Nanobody variants against a LytTR family DNA-binding domain-containing protein

Target, a LytTR family DNA-binding domain-containing protein from Spirosomataceae (possibly a single domain of it): MKITNNDPEESSLCRSISVHCVNSTISLSPPDITCMEGEGNYTYIYTYSGKKYLVPKTIKNLHTHLNNDDDFIRVHKSYLINTNHIVDYTDVDRTIKMAGGKEVYISRRKSKEINRKLSNVL

Starting nanobody (numbered sequentially, like the target): QVQLVETGGGLVQAGGSLRLSCAASGNIFGLNNMGWYRQAPGKQRELVAAITHKGGTIYADSVQGRFTISRDNAKNAVYLQMNSLTPEDTAVYFCNAIVFIRSGSRYAYQYWGQGTQVTVSS

Modelled complex:
Amino acid sequence: MKITNNDPEESSLCRSISVHCVNSTISLSPPDITCMEGEGNYTYIYTYSGKKYLVPKTIKNLHTHLNNDDDFIRVHKSYLINTNHIVDYTDVDRTIKMAGGKEVYISRRKSKEINRKLSNVL
Amino acid sequence: QVQLVETGGGLVQAGGSLRLSCAASGNIFGLNNMGWYRQAPGKQRELVAAITHKGGTIYADSVQGRFTISRDNAKNAVYLQMNSLTPEDTAVYFCNAIVFIRSGSRYAYQYWGQGTQVTVSS
Repeated sequence: MKITNNDPEESSLCRSISVHCVNSTISLSPPDITCMEGEGNYTYIYTYSGKKYLVPKTIKNLHTHLNNDDDFIRVHKSYLINTNHIVDYTDVDRTIKMAGGKEVYISRRKSKEINRKLSNVL
Repeated sequence: QVQLVETGGGLVQAGGSLRLSCAASGNIFGLNNMGWYRQAPGKQRELVAAITHKGGTIYADSVQGRFTISRDNAKNAVYLQMNSLTPEDTAVYFCNAIVFIRSGSRYAYQYWGQGTQVTVSS
């Protein structure tokens, strides 16, 4: 028996972000993205391969473009992470290591709340 | 502890195909992302493909369109179908897995297989 037809693009993870580079446009989907880091009115998007992209949109705006995917959790005013791509995490250090090499920090003020959220998803 | 066992490597002529398999065993409750990395002589280990436990896929640019990653969650196995192989694909291929399990204050662990040789002759 096959899972068939008329699954209209069963892309269980597919809302994508278009990134406008100097000479190209790159499409990034949720599996590609490991985390985002706020930089003023800009955001760095980090990817699984270790490449990063600077886009002129806020983290909130970008998360909305990903249909507010609940796999992405705000752990700091400056960091949104894809929980599928955590490779190391301890709650005492408030540091999370992401696939591709980026380390991010959990907000000191909200650390108990955020640790609870991560426990529920992990 | 988690053990990863790779199979399916070998020698193949350029243009040919191979299928790699990797099975995870041991304390695999919380098994999450699985994937494949490769390392050619004198080079650093690089991502080839990864797949999330929800089925989202990631591919290195150099293999996009030629390689397909898939997984069988019932068997805790990940597969890499490699088509249109070229000598530049020659490398040791390593299975990788992330396990989310709380042990004290730690929530994520990364495991590697021993690797399987893939050699593509011209």

All structures here are computed, and each statement about binding is a prediction from a modeled interface, not a measurement.

Variant 1. T52A+G56L is predicted to weaken binding greatly compared with the starting design, which serves as the template. Both swaps lie in the binder's CDR2, where T52 only grazes target N84 and H85, and G56 grazes target P31. The variant has no reliable modeled pose. Losing threonine's hydroxyl or replacing a flexible glycine with a bulky leucine could disturb the loop, but the light original contacts do not explain so large a drop.

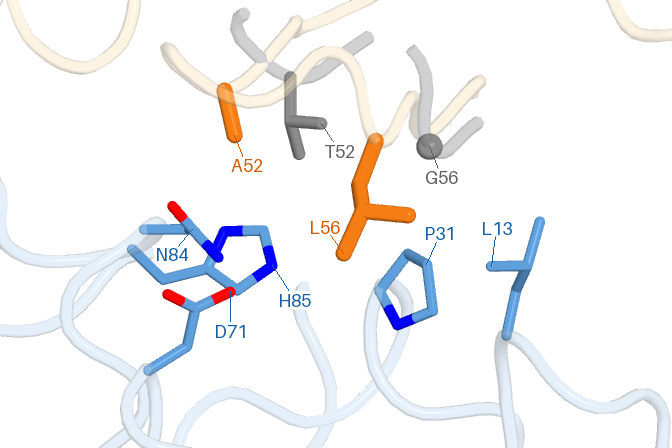
T52A+G56L near target P31, N84 and H85, with old side chains in gray, new ones in orange and target residues in blue. Each close-up shows one of several predicted models, with close polar atoms joined by dashes; a bond that most other predictions lack is treated as absent in the text.

Variant 2. Y107R, in the binder's CDR3, is predicted to disfavor binding relative to the template. The tyrosine makes a backbone-to-backbone hydrogen bond with target Y89, hydrogen-bonds to target D91, and rests against both residues as well as target S119 and L122. Arginine keeps only a faint contact with Y89 and forms no salt bridge with the nearby D91. New contacts elsewhere, from binder Y37 to target Y48 and from binder T52 and H53 to target N84, evidently do not make up for the lost ring.

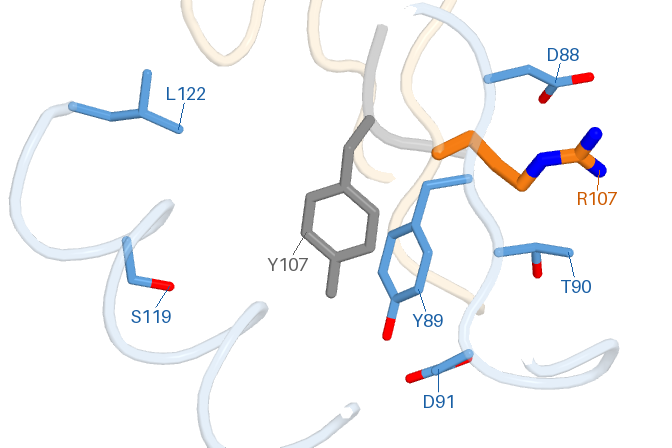
Y107R with target D88, Y89, D91, S119 and L122.

Variant 3. The Y107S variant is expected to engage the target far less strongly than the template does. Serine retains a hydroxyl, but it is too short to span the surface that tyrosine covers between target Y89 and L122, and the complex cannot be modeled with confidence. Together with the arginine result, this suggests that the position needs a broad packing surface, which polarity alone cannot replace.

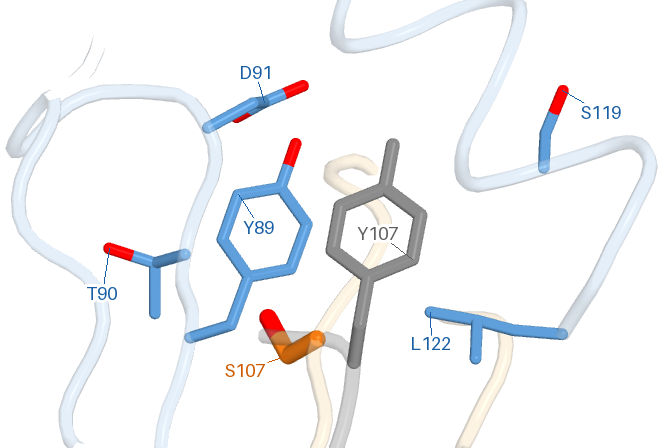
Y107S with target Y89, D91, S119 and L122.

Variant 4. N32R+I98L is predicted to be a much weaker binder than the template. Binder N32, in CDR1, hydrogen-bonds to the backbone of target N84, while binder I98, in CDR3, lies against target V87. No dependable pose emerges after the swaps. Arginine may be too long for that hydrogen bond, and leucine's different branching may fit V87 less well, but the two effects cannot be separated.

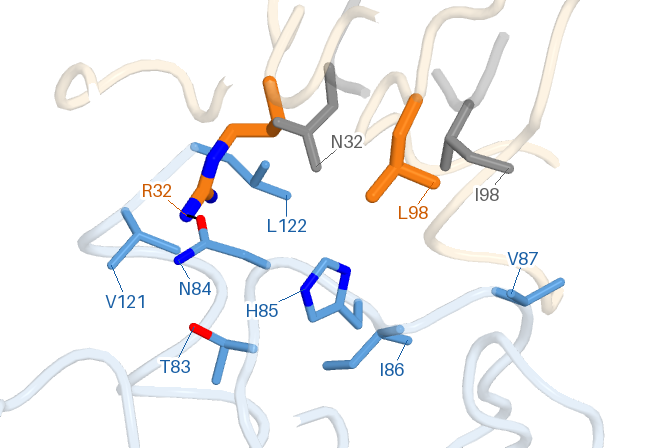
N32R+I98L beside target N84, H85, I86 and V87.

Variant 5. The prediction is that F100Y+Y107Q weakens binding relative to the template. Binder F100, in CDR3, makes hydrophobic contact with target I86 and L122, so tyrosine brings a hydroxyl to a nonpolar patch. Glutamine at 107 can form hydrogen bonds but lacks the ring that covers target Y89 and D91. The pose is uncertain, and either change could be responsible.

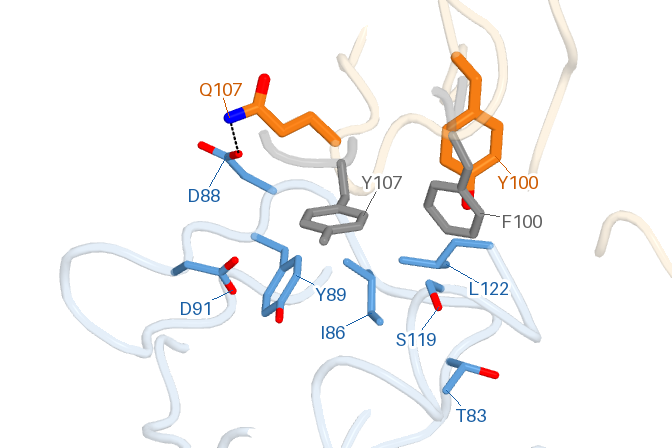
F100Y+Y107Q with target I86, Y89, D91 and L122.

Variant 6. A50L+Y107Q is predicted to strongly disfavor binding compared with the template. Binder A50, in CDR2, sits against target Y48, where a leucine may not have room, and the ring at 107 is again missing. The model does not settle on a trustworthy pose. The drop is larger than in variant 5, but Y107Q has a different partner in each, so the cost of A50L alone is unknown.

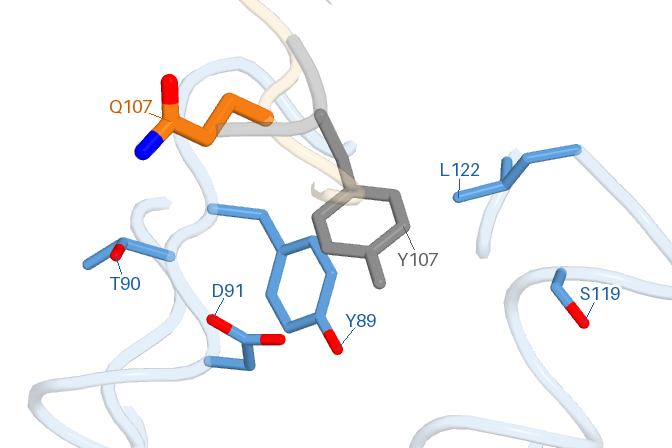
Y107Q with target Y89, D91, S119 and L122.

Variant 7. The I58V variant is expected to engage the target more strongly than the template does. This CDR2 position of the binder touches target P31 and Y48, and valine keeps both contacts with one carbon fewer. A smaller branched hydrophobe may sit more comfortably against the two rings, though the unchanged contacts do not reveal the cause. I58V is carried forward as the new template.

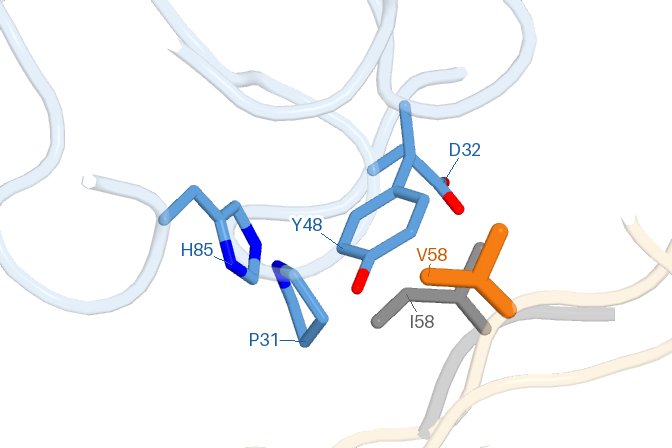
I58V with target P31, D32, Y48 and H85.

Variant 8. H53N+V58Y is predicted to be a far weaker binder than the template. In the binder's CDR2, H53 only brushes target N84, whereas V58 fits against target P31 and Y48. The variant cannot be placed reliably on the target. Crowding by tyrosine is plausible at a site where valine outperforms isoleucine, but H53N may also contribute.

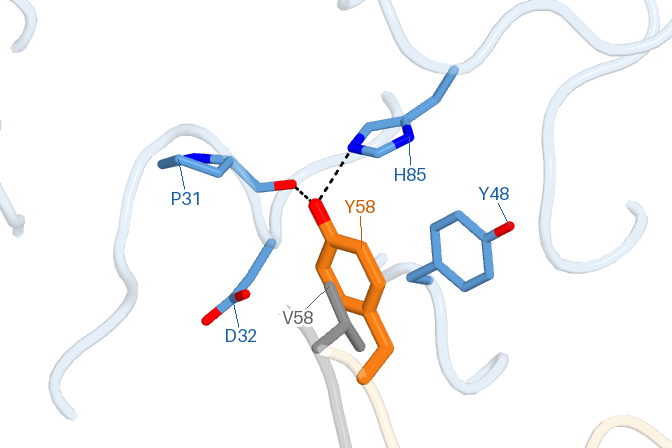
V58Y with target P31, D32, Y48 and H85.

Variant 9. The prediction is that Y107W strengthens binding over the template. In the current template, the binder's tyrosine packs against just target Y89 and D91. Tryptophan keeps those contacts, the backbone hydrogen bond to Y89 and a hydrogen bond to D91, and extends to target L122 and the helical residues N115, L118 and S119. Its larger ring system probably fills the site better while still offering a hydrogen-bond donor. Although binder R106 loses its packing against target T90, Y107W joins I58V in the template.

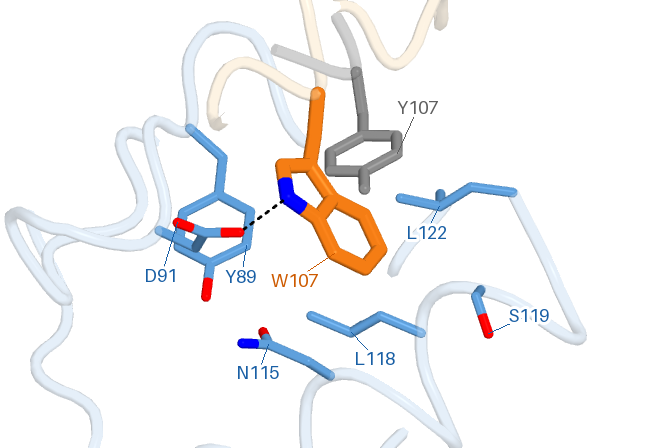
Y107W with target Y89, D91, N115, L118, S119 and L122.

Variant 10. S105D+A108V, both in the binder's CDR3, is predicted to have a roughly neutral influence on binding. Aspartate keeps serine's backbone hydrogen bond with target D91 and adds contact with target V92, but it puts a negative charge close to that of D91. Valine extends alanine's contact with target D88 to I86 and V87. Added packing and charge repulsion may cancel, or both may matter little. The template is unchanged.

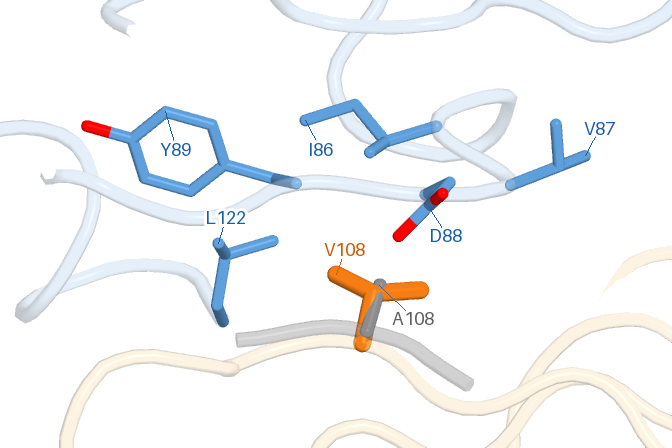
A108V with target I86, V87, D88 and Y89.

Variant 11. The A108G+Y109R variant is expected to engage the target much less strongly than the template does. Without alanine's methyl group, binder position 108 only skims target V87 and D88, and arginine at 109 touches V87 as lightly as tyrosine does. Binder W107 loses its hydrogen bond to target D91 and its contact with target L122. Binder F100, R106 and Q110 gain some packing, apparently too little to compensate. Glycine may loosen CDR3 next to the tryptophan, although the arginine's share is unknown.

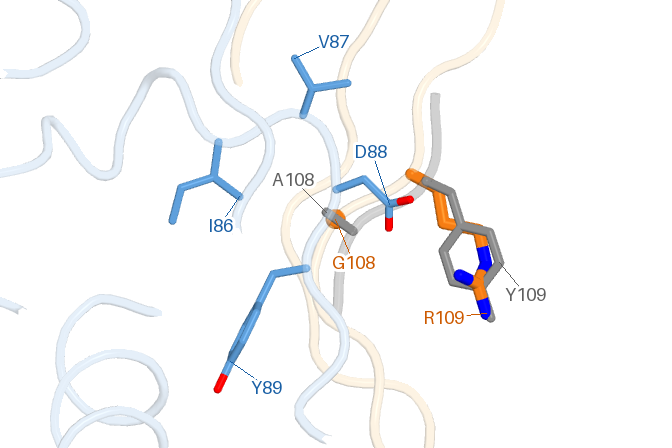
A108G+Y109R with target I86, V87, D88 and Y89.

Variant 12. A108I is predicted to be a weaker binder than the template. Isoleucine reaches target I86, V87, D88 and Y89, where alanine packs only against D88. However, binder F100 loses contact with target I86, and binder N32 loses its hydrogen bond to the backbone of target N84. The extra bulk seems to gain local contacts by displacing useful ones nearby.

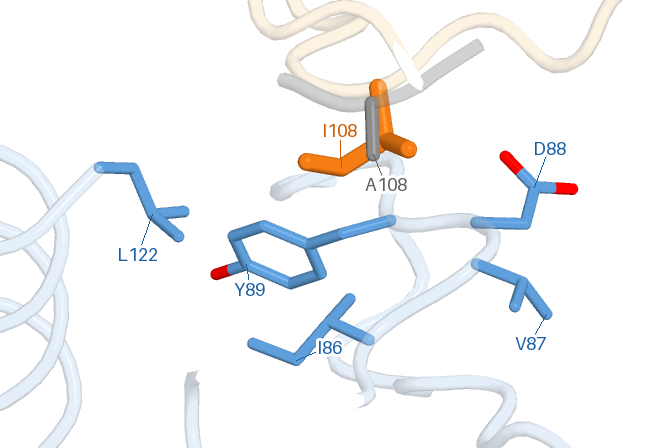
A108I with target I86, V87, D88, Y89 and L122.

Variant 13. The prediction is that G56N+T57D strengthens binding over the template. In the binder's CDR2, asparagine packs against target P31, which glycine only grazes. Aspartate has no lasting target contact, whereas threonine lightly touches target P31 and D32. Elsewhere, binder L31 meets target L122, binder T52 meets target N84, and the backbone of binder A49 hydrogen-bonds to target Y48. In exchange, binder N32 and N33 lose hydrogen bonds to target N84 and H85, respectively, and binder W107 loses contact with L122. The benefit may come from this wider resettling, and neither swap can be credited alone. Both enter the template.

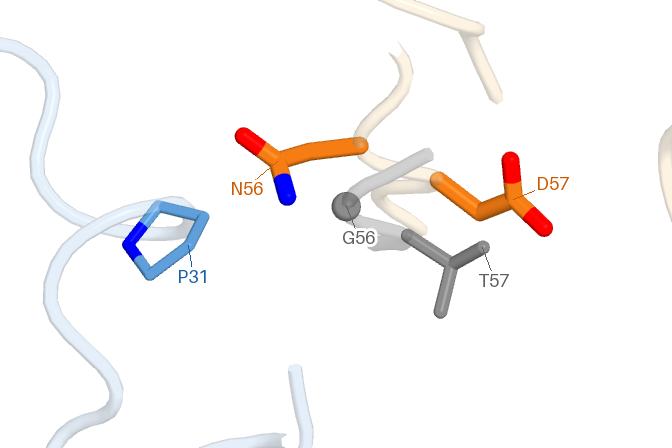
G56N+T57D beside target P31.

Variant 14. F100L+W107F, in the binder's CDR3, is predicted to disfavor binding heavily relative to the template. Leucine still touches target I86 and L122. Phenylalanine keeps the backbone bond to target Y89 and much of the packing, trading target S119 for L122, but its ring cannot hydrogen-bond to target D91. Binder L31, A49 and H53 lose their links to target L122, Y48 and N84, respectively, while binder N33, V58 and R106 gain contacts. The missing donor and the two smaller side chains are all plausible causes.

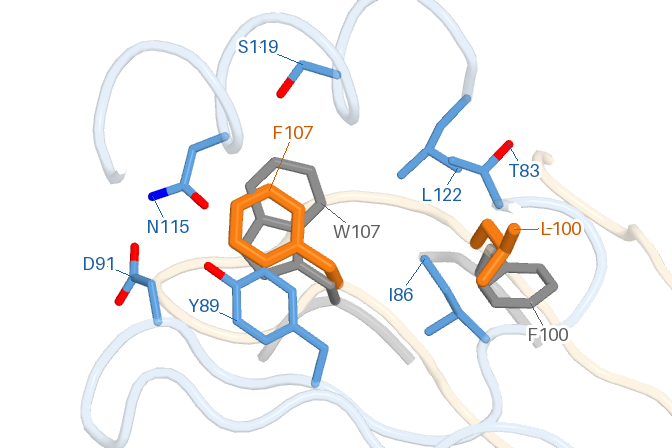
F100L+W107F with target I86, Y89, D91, N115, S119 and L122.

Variant 15. The F100T variant is expected to engage the target far less strongly than the template does. The small, polar threonine loses target I86 and hardly reaches target L122. The binder shifts, breaking the link from its A49 to target Y48 and those from its T52 and H53 to target N84. This single swap suggests that F100 helps seat the whole nanobody, including parts outside CDR3.

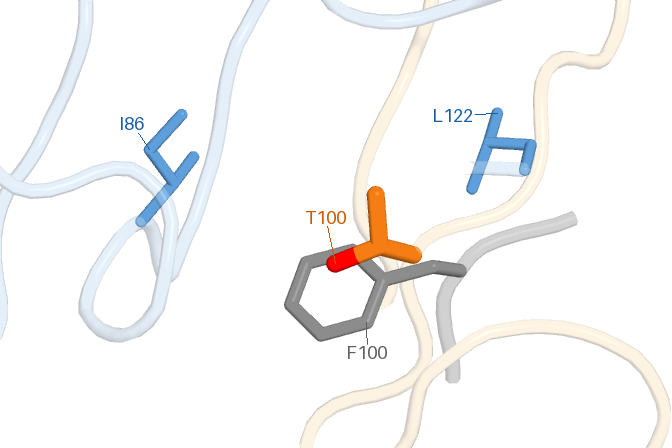
F100T with target I86 and L122.

The best design is variant 13, which carries G56N+T57D+I58V+Y107W. It has a confidently modeled interface and is predicted to bind far better than the starting design.

Final sequence: QVQLVETGGGLVQAGGSLRLSCAASGNIFGLNNMGWYRQAPGKQRELVAAITHKGNDVYADSVQGRFTISRDNAKNAVYLQMNSLTPEDTAVYFCNAIVFIRSGSRWAYQYWGQGTQVTVSS

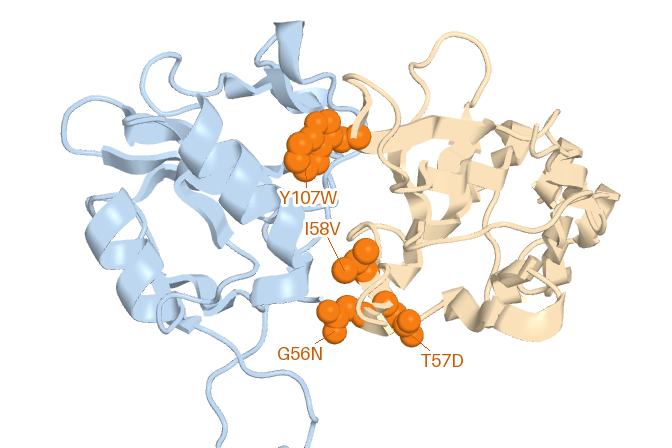
The final complex, with the target in pale blue, the binder in pale orange and side chains that differ from the start as orange spheres.

For this target, the predictions favor two aromatic anchors in the binder's CDR3. Position 107 does best with tryptophan, which pairs its backbone with target Y89, hydrogen-bonds to target D91 and covers the helix at target N115, L118 and S119. Position 100 favors phenylalanine against target I86 and L122. Beside them, position 108 suits a small side chain such as alanine, with valine tolerated in combination with S105D.

Around target P31 and Y48, the predictions favor compact binder residues: valine at 58 and the pair N56 and D57, with L47 and A50 retained against Y48. Binder N33, T52 and H53 meet target N84, and binder I98 covers target V87. Salt bridges join binder K54, R102 and R106 to target D71, D91 and D88, respectively, and binder D61 to target K51, though no variant tests those charges.

The clearest swaps to avoid, by prediction, are arginine or serine at binder position 107, threonine at 100 and isoleucine at 108. Bulky residues at 32, 50, 56 and 58, and glycine at 108, also look unfavorable, but each appears only alongside another swap.